# Designing a minibinder for an ECF-subfamily RNA polymerase sigma-70 factor from Micromonospora

Target sequence: MVERPGGSTRPTDHRAAPTVPPPRRRDVLSPETVAAFSDFYRKEVGRLVAFLVWQGASVADAADVAQETMRRALEQWNTIRSPGPWTRRVASREYARRMAYLVELPADDLADRTPLLRASASEIAAWEARQEELRLLGHLPSRQRQVMAWTLEGYQPAEIAEQLRMTPEAVRSSLLKARRTLAALLREEPDRR

Starting binder: MAKKTLKEIKEAKKKLKKEKDSVTKEFDKKIKEVEKKLDKLGDDDGEERDELEYILQKLYAQRGRSRFKFLIKLFLLEEEEDEAEEEIKKKK

Co-folded model of the target and the binder:
């Protein structure tokens, strides 16, 4: 059983931290590294899950990919210059790999009804608002959803182009197409509810 | 109907950006308050930690939805701007 970072064992009741196995990799697990990664993880894991959900992942798949991505980030922490873009790039590639491999995925409605949805009425309302956002994004092809997800995280077209290995012109074209699709959709969908 | 002028559209975009920045700042302030409380908790405070982490994830979700709404409003204004620019070109 492993546990170093990630708090799988959180026993402040146990006597001392020295119960952690003596590591041969002293420079990997310095107190400063652990503190910096923990702060990054807390701020970023939920955003990474949402980022993948906007690209079409179920909540369960997004959580799983996000956790694996964060574990890899910790292992390489001292070599990663920009952890935010790095984790998004790694997570997107892992999700794309899963999509290419598993064409027979379970229905997404089961994932949306997991125990996580037993939350308060306020969480149920937040979930329903997310369904409308996902419905709108569902009208976009995969590449346009991808560019939208990066844009929603605050990246500029040139930065997105670097991360996705596209030209900046291709990124701007994808955004323009997404804009045209969503604007047309919203003009044709008067309030039907 | 009464179409916005190009100047009015550009003013609306500027107002939208200002509103977006203000709303984002409010979310970031609340997030920082929750993170500060989390930093003060020890490992013994598991139930309180779970509660605060739930609130934190809710705030991130609400901030993300706000960003989506602002992007959509910006997209609609950009469509209007393109239409207004095309009409100016046709008068030449």
């Amino acid at each position: 059983m492993v546990e170093r970072p990630g708090g799988s064992t959180r026993p402040t009741d146990h006597r001392a931290a020295p119960t952690v196995p003596p590591p041969r990799r002293r420079d990997v697990l310095s107190p400063e590294t652990v503190a910096a990664f923990s702060d990054f993880y807390r701020k970023e894991v939920g955003r990474l899950v949402a980022f993948l959900v906007w690209q079409g992942a179920s909540v369960a798949d997004a959580a799983d990919v996000a956790q694996e991505t964060m574990r890899r980030a910790l292992e390489q922490w001292n070599t990663i210059r920009s952890p935010g873009p790095w984790t998004r790039r790694v997570a997107s590639r892992e999700y794309a790999r899963r999509m290419a491999y598993l064409v027979e995925l379970p229905a997404d409605d089961l994932a949306d009804r997991t125990p996580l949805l037993r939350a308060s009425a306020s969480e149920i309302a937040a979930w329903e608002a997310r369904q409308e956002e996902l419905r709108l994004l569902g009208h976009l092809p995969s590449r346009q959803r991808q560019v939208m997800a990066w844009t929603l995280e605050g990246y500029q077209p040139a930065e997105i182009a670097e991360q996705l290995r596209m030209t900046p012109e291709a990124v701007r074209s994808s955004l323009l197409k997404a804009r045209r699709t969503l604007a047309a959709l919203l003009r044709e969908e008067p309030d039907r509810r | 109907m009464a179409k916005k002028t190009l100047k009015e559209i550009k003013e609306a975009k500027k107002k939208l950006k200002k509103e977006k920045d203000s709303v984002t700042k409010e979310f970031d302030k609340k997030i920082k308050e929750v993170e500060k409380k989390l930093d003060k908790l020890g490992d013994d405070d598991g139930e309180e930690r779970d509660e605060l982490e739930y609130i934190l994830q809710k705030l991130y979700a609400q901030r993300g939805r706000s960003r989506f709404k602002f992007l959509i409003k910006l997209f609609l204004l950009e469509e209007e701007e393109d239409e207004a620019e095309e009409e100016i070109k046709k008068k030449k």

All structures and outcomes here are computed predictions, not experimental measurements.

## 1. R65E

Binder R65 hydrogen-bonds to the target's A126 backbone and rests against A129 and E133. What does reversing its charge do?

Predicted affinity rises, and this mutant becomes the current lead. E65 loses those contacts and sits near the like-charged E133, so its local contacts do not explain the gain. A new salt bridge from binder E53 to target R42 may contribute.

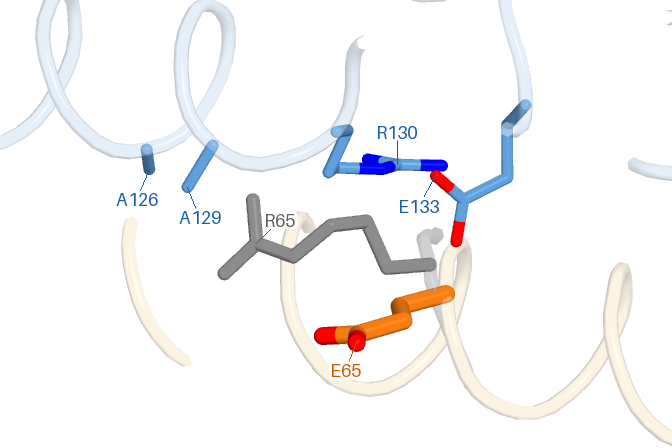
R65E beside target A126, A129, R130 and E133, with the old side chain gray, the new one orange and target residues blue. Dashes in these pictures mark polar contacts in a single prediction; the text follows the consensus of the predictions, so the two can differ.

## 2. A61T

The backbone of binder A61 hydrogen-bonds to target R130. How does threonine fare here?

Predicted affinity stays about level, so the lead is unchanged. T61 only grazes R130 and seems to add little.

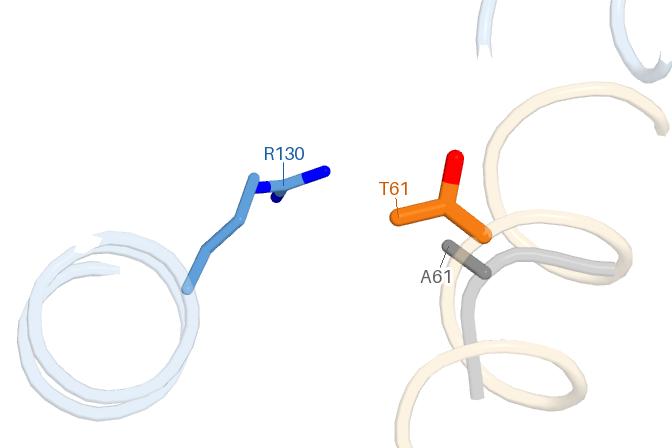
A61T beside target R130.

## 3. L71V

Binder L71 lies against target M148, T151 and L152. What happens when it shrinks to valine?

There is little change in predicted affinity, and leucine stays. V71 reaches only L152, but a smaller hydrophobic group apparently suffices.

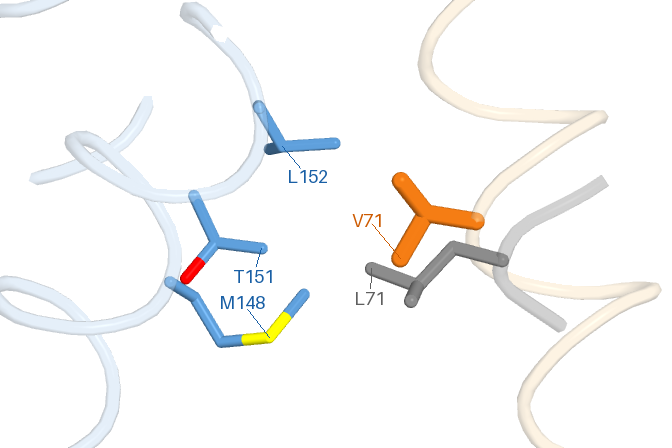
L71V with target M148, T151 and L152.

## 4. E65D

Binder E65 sits near target E133. What follows from shortening it to aspartate?

Predicted affinity holds steady, and E65 remains. D65 has the same acidic neighbor, suggesting that the acid's length matters little.

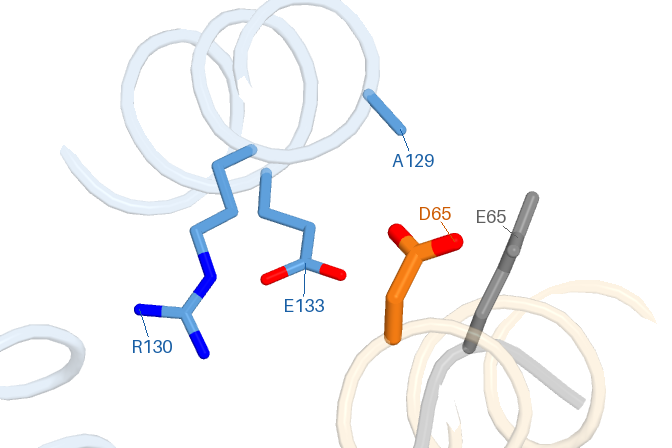
E65D near target A129, R130 and E133.

## 5. L38Y

Binder L38, on the first helix, just brushes target R42. What does tyrosine do here?

The mutant's predicted affinity is close to the lead's, and it is set aside. Y38 packs against R42, but binder E53 loses its salt bridge to that arginine, so the changes may cancel.

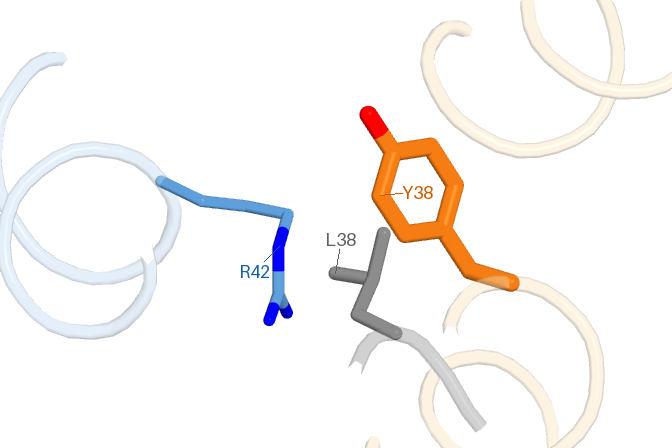
L38Y beside target R42.

## 6. L38W

What if binder L38, with its faint contact to target R42, becomes tryptophan?

Predicted affinity hardly moves, and L38 stays. Like tyrosine, W38 lies against R42 while the binder's E53 salt bridge disappears, probably another even trade.

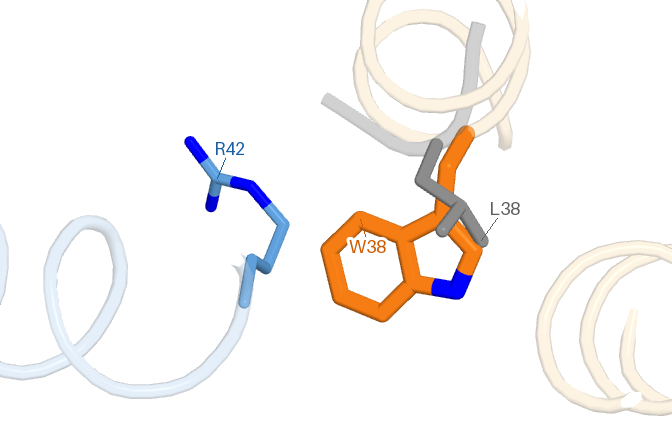
L38W beside target R42, with the old binder laid onto the new pose.

## 7. G64T

Binder G64, in the second helix, makes only glancing contact with target W54 and R130. What comes of giving it a threonine side chain?

Predicted affinity rises, making this mutant the current lead. T64 packs against W54, and binder R67 gains contact with target G154, although binder L71 slips off T151 and L152. Threonine probably fills space beside the tryptophan ring that glycine leaves empty.

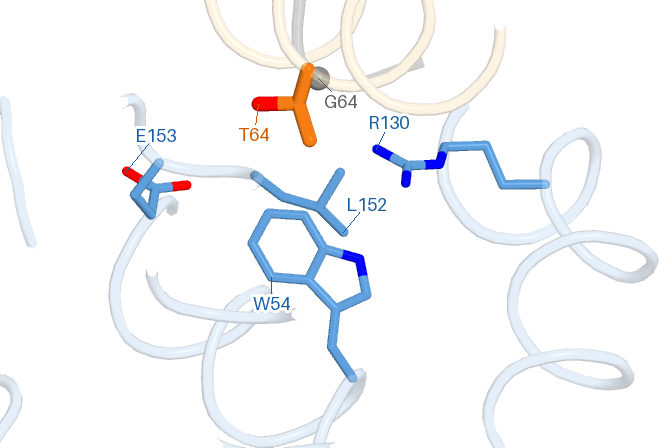
G64T among target W54, R130, L152 and E153.

## 8. D43E

Binder D43 lies in a loop and has no lasting contact with the target. How does glutamate compare?

It leaves predicted affinity essentially unchanged and is not kept. E43 also stays clear of the target, which likely explains the indifference.

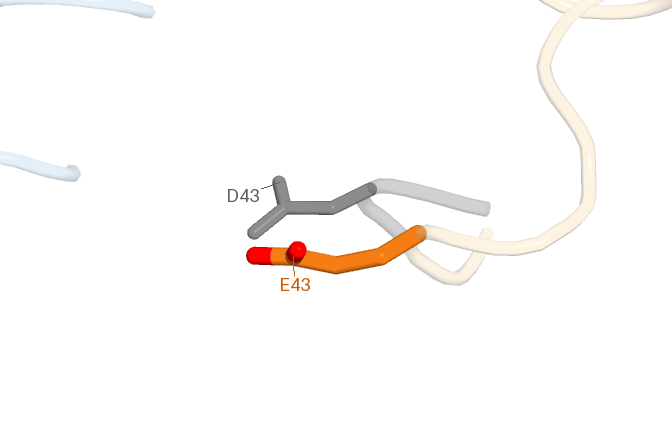
D43E, with no target residue close enough to draw.

## 9. F75K

Binder F75 nestles against target M148, R179 and L182. What is the effect of lysine?

Predicted affinity falls sharply, so F75 stays. K75 lies against R179, R180 and A183, having left M148 and L182, and binder E78 and E79 stop packing against R179. Lost hydrophobic contact and a positive charge close to R180 are the likely costs.

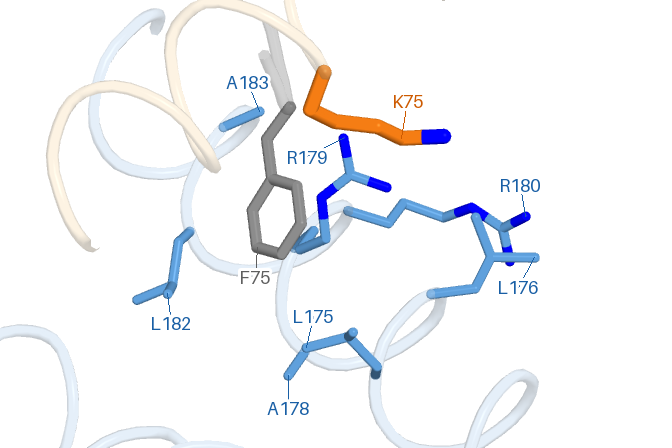
F75K near target R179, R180, L182 and A183.

## 10. Y60M

Binder Y60 rests on target R47. What happens with methionine in its place?

Predicted affinity falls, and the lead keeps tyrosine. The binder shifts, M60 meets target K43 instead, and the salt bridges from binder D39 and E53 to target K43 and R42 are lost. A flat ring against arginine may steady the pose in a way that flexible methionine cannot.

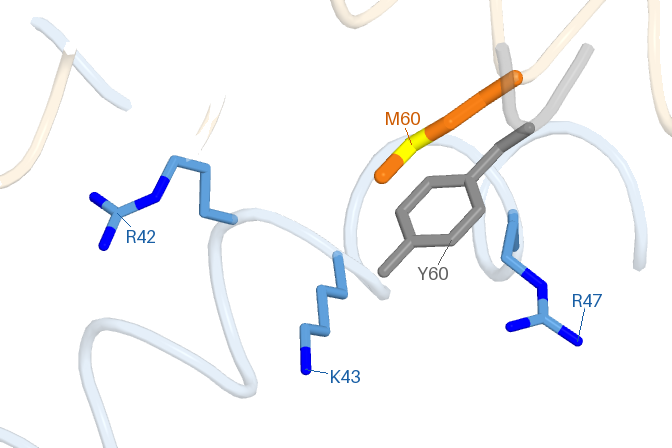
Y60M with target R42, K43 and R47.

## 11. K69E

Binder K69 has no consistent partner on the target. What does a charge reversal do here?

Predicted affinity is much the same, and K69 is retained. E69 finds no partner either, so this charge seems unimportant to the interface.

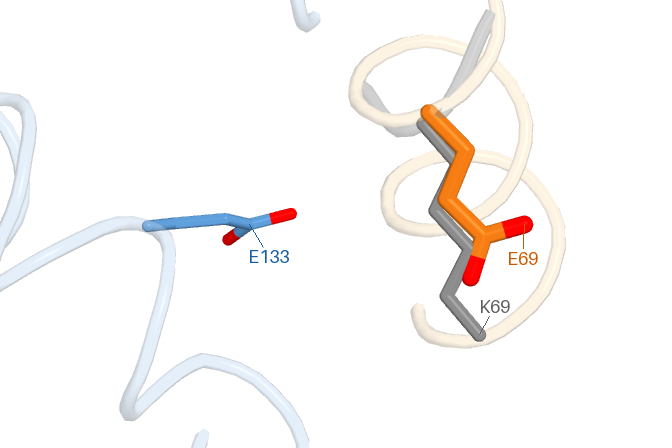
K69E near target E133.

## 12. Q57E

Binder Q57 hydrogen-bonds to the backbone of target R42 and K43. How does its acidic counterpart fare?

No real change in predicted affinity follows, and Q57 stays. E57 gives up those bonds and sits near the target's acidic E123. The contacts do not explain why this costs so little.

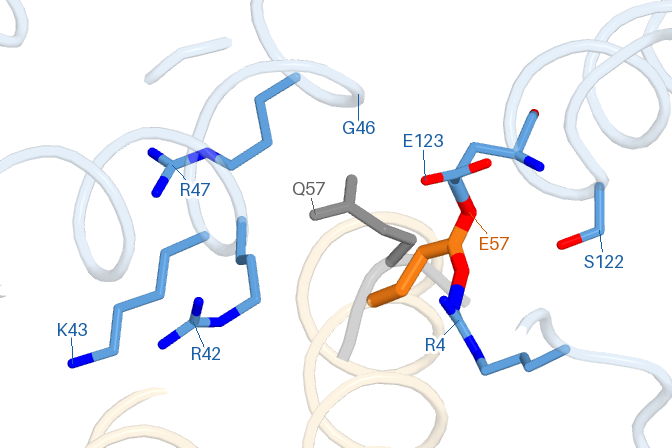
Q57E with target R42, K43, G46, R47 and E123.

## 13. A61D

In the current lead, binder A61 only skims target R130. What does aspartate do at this position?

Predicted affinity rises, and the mutant takes over as the current lead. D61 forms a salt bridge with R130, while binder Q57 gains contact with target G46 and binder F68 with target W54. Since neutral threonine made little difference in an earlier lead, charge pairing is the likely reason.

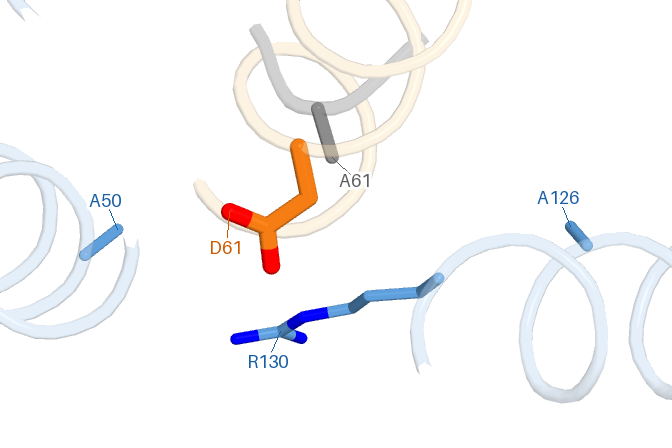
A61D with target A50, A126 and R130.

## 14. F75H

Binder F75 still sits against target M148, R179 and L182. How does histidine's ring compare?

A steep fall in predicted affinity rules this substitution out. The mutant has no reliably modelled pose, so its contacts are unknown. Taken with lysine, it suggests that the site needs hydrophobic bulk, which a smaller polar ring does not supply.

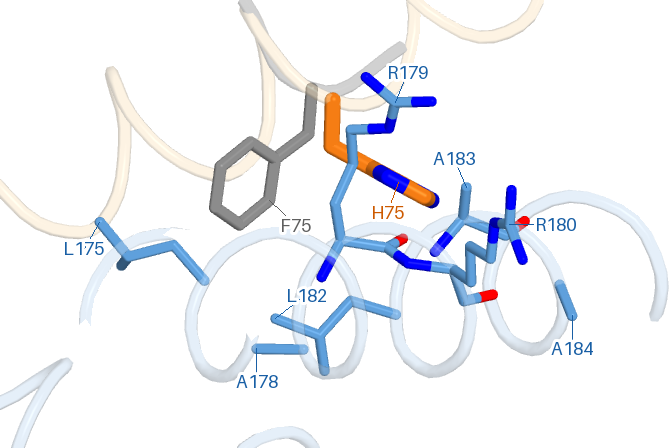
F75H laid onto the earlier design's pose, near target R179, R180, L182 and A183.

## 15. R67L

Binder R67 hydrogen-bonds to the backbone of target L152 and E153 and also leans on L152. What results from leucine here?

Predicted affinity falls a long way, and R67 is kept. L67 scarcely reaches L152, and the salt bridges of binder D39 and E53 also vanish. Arginine probably anchors the binder by donating hydrogen bonds to backbone carbonyls at the end of a target helix, which leucine's side chain cannot do.

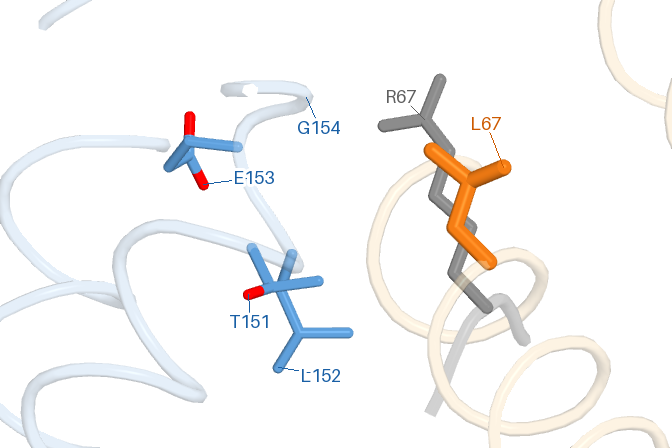
R67L with target T151, L152, E153 and G154.

## 16. L71D

Binder L71 now contacts target M148. What happens when it becomes aspartate?

The fall in predicted affinity is large, so leucine remains. No dependable pose emerges for this mutant. Because valine was tolerated, the likely problem is placing a charge against a hydrophobic surface, more than the loss of size.

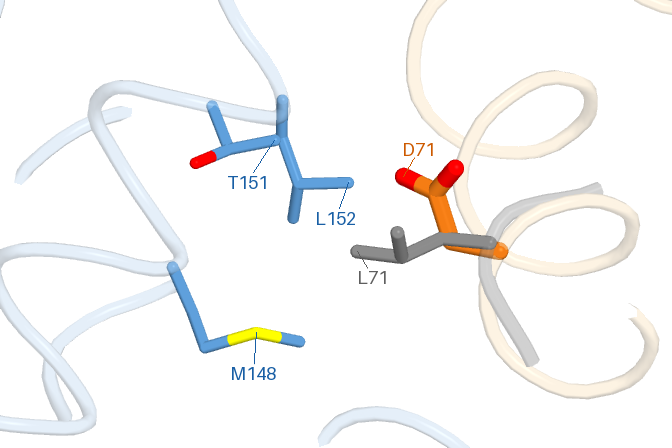
L71D laid onto the earlier design's pose, with target M148, T151 and L152.

## 17. L56S

Binder L56 lies against target K43. What does the small, polar serine do?

Predicted affinity is about unchanged, and the lead stands. S56 has no steady contact, while binder Y60 gains a hydrogen bond to target R47. Either leucine's contact is minor or the new bond offsets its loss.

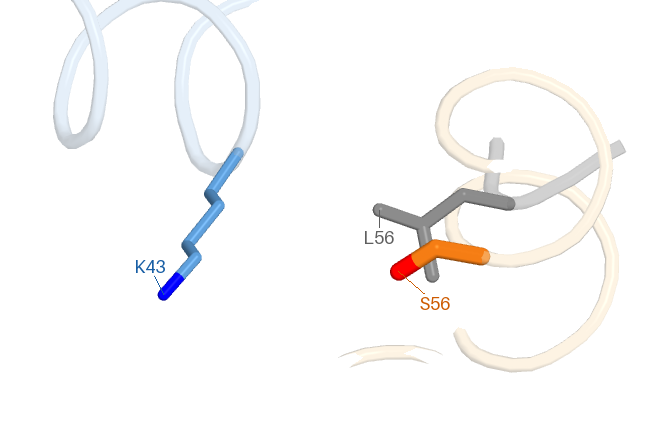
L56S beside target K43.

## The final design

The best design is the mutant from trial 13, carrying R65E, G64T and A61D. Its predicted affinity is far higher than the starting binder's, and its interface is modelled with confidence.

Final binder: MAKKTLKEIKEAKKKLKKEKDSVTKEFDKKIKEVEKKLDKLGDDDGEERDELEYILQKLYDQRTESRFKFLIKLFLLEEEEDEAEEEIKKKK

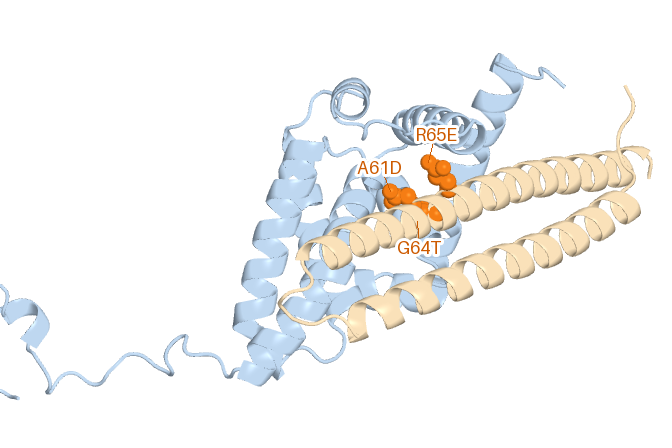
The final complex, with the target pale blue, the binder pale orange and the side chains that differ from the start as orange spheres.

## What the predictions favor

The predictions favor a binder whose second helix presents a hydrophobic face to target W54, L137, M148, L152 and L182. Binder position 75 does best with phenylalanine among the residues tried, and position 71 takes leucine or valine. At 64, threonine beats glycine, probably by reaching target W54. Binder F68, I72 and L76 extend this face but are untested.

Around that core, the predictions favor arginine at binder 67 for the target's L152 and E153 backbone, tyrosine at 60 against target R47, and aspartate at 61 to pair with target R130. Position 65 prefers an acid to arginine, for unclear reasons. Binder E78, E79, D82 and E83 form salt bridges with target R179 or R187, though their contribution is also untested.

Avoid lysine or histidine at binder 75, aspartate at 71, leucine at 67 and methionine at 60. The substitutions tried at binder 38, 43, 56, 57 and 69 leave predicted affinity about where it was.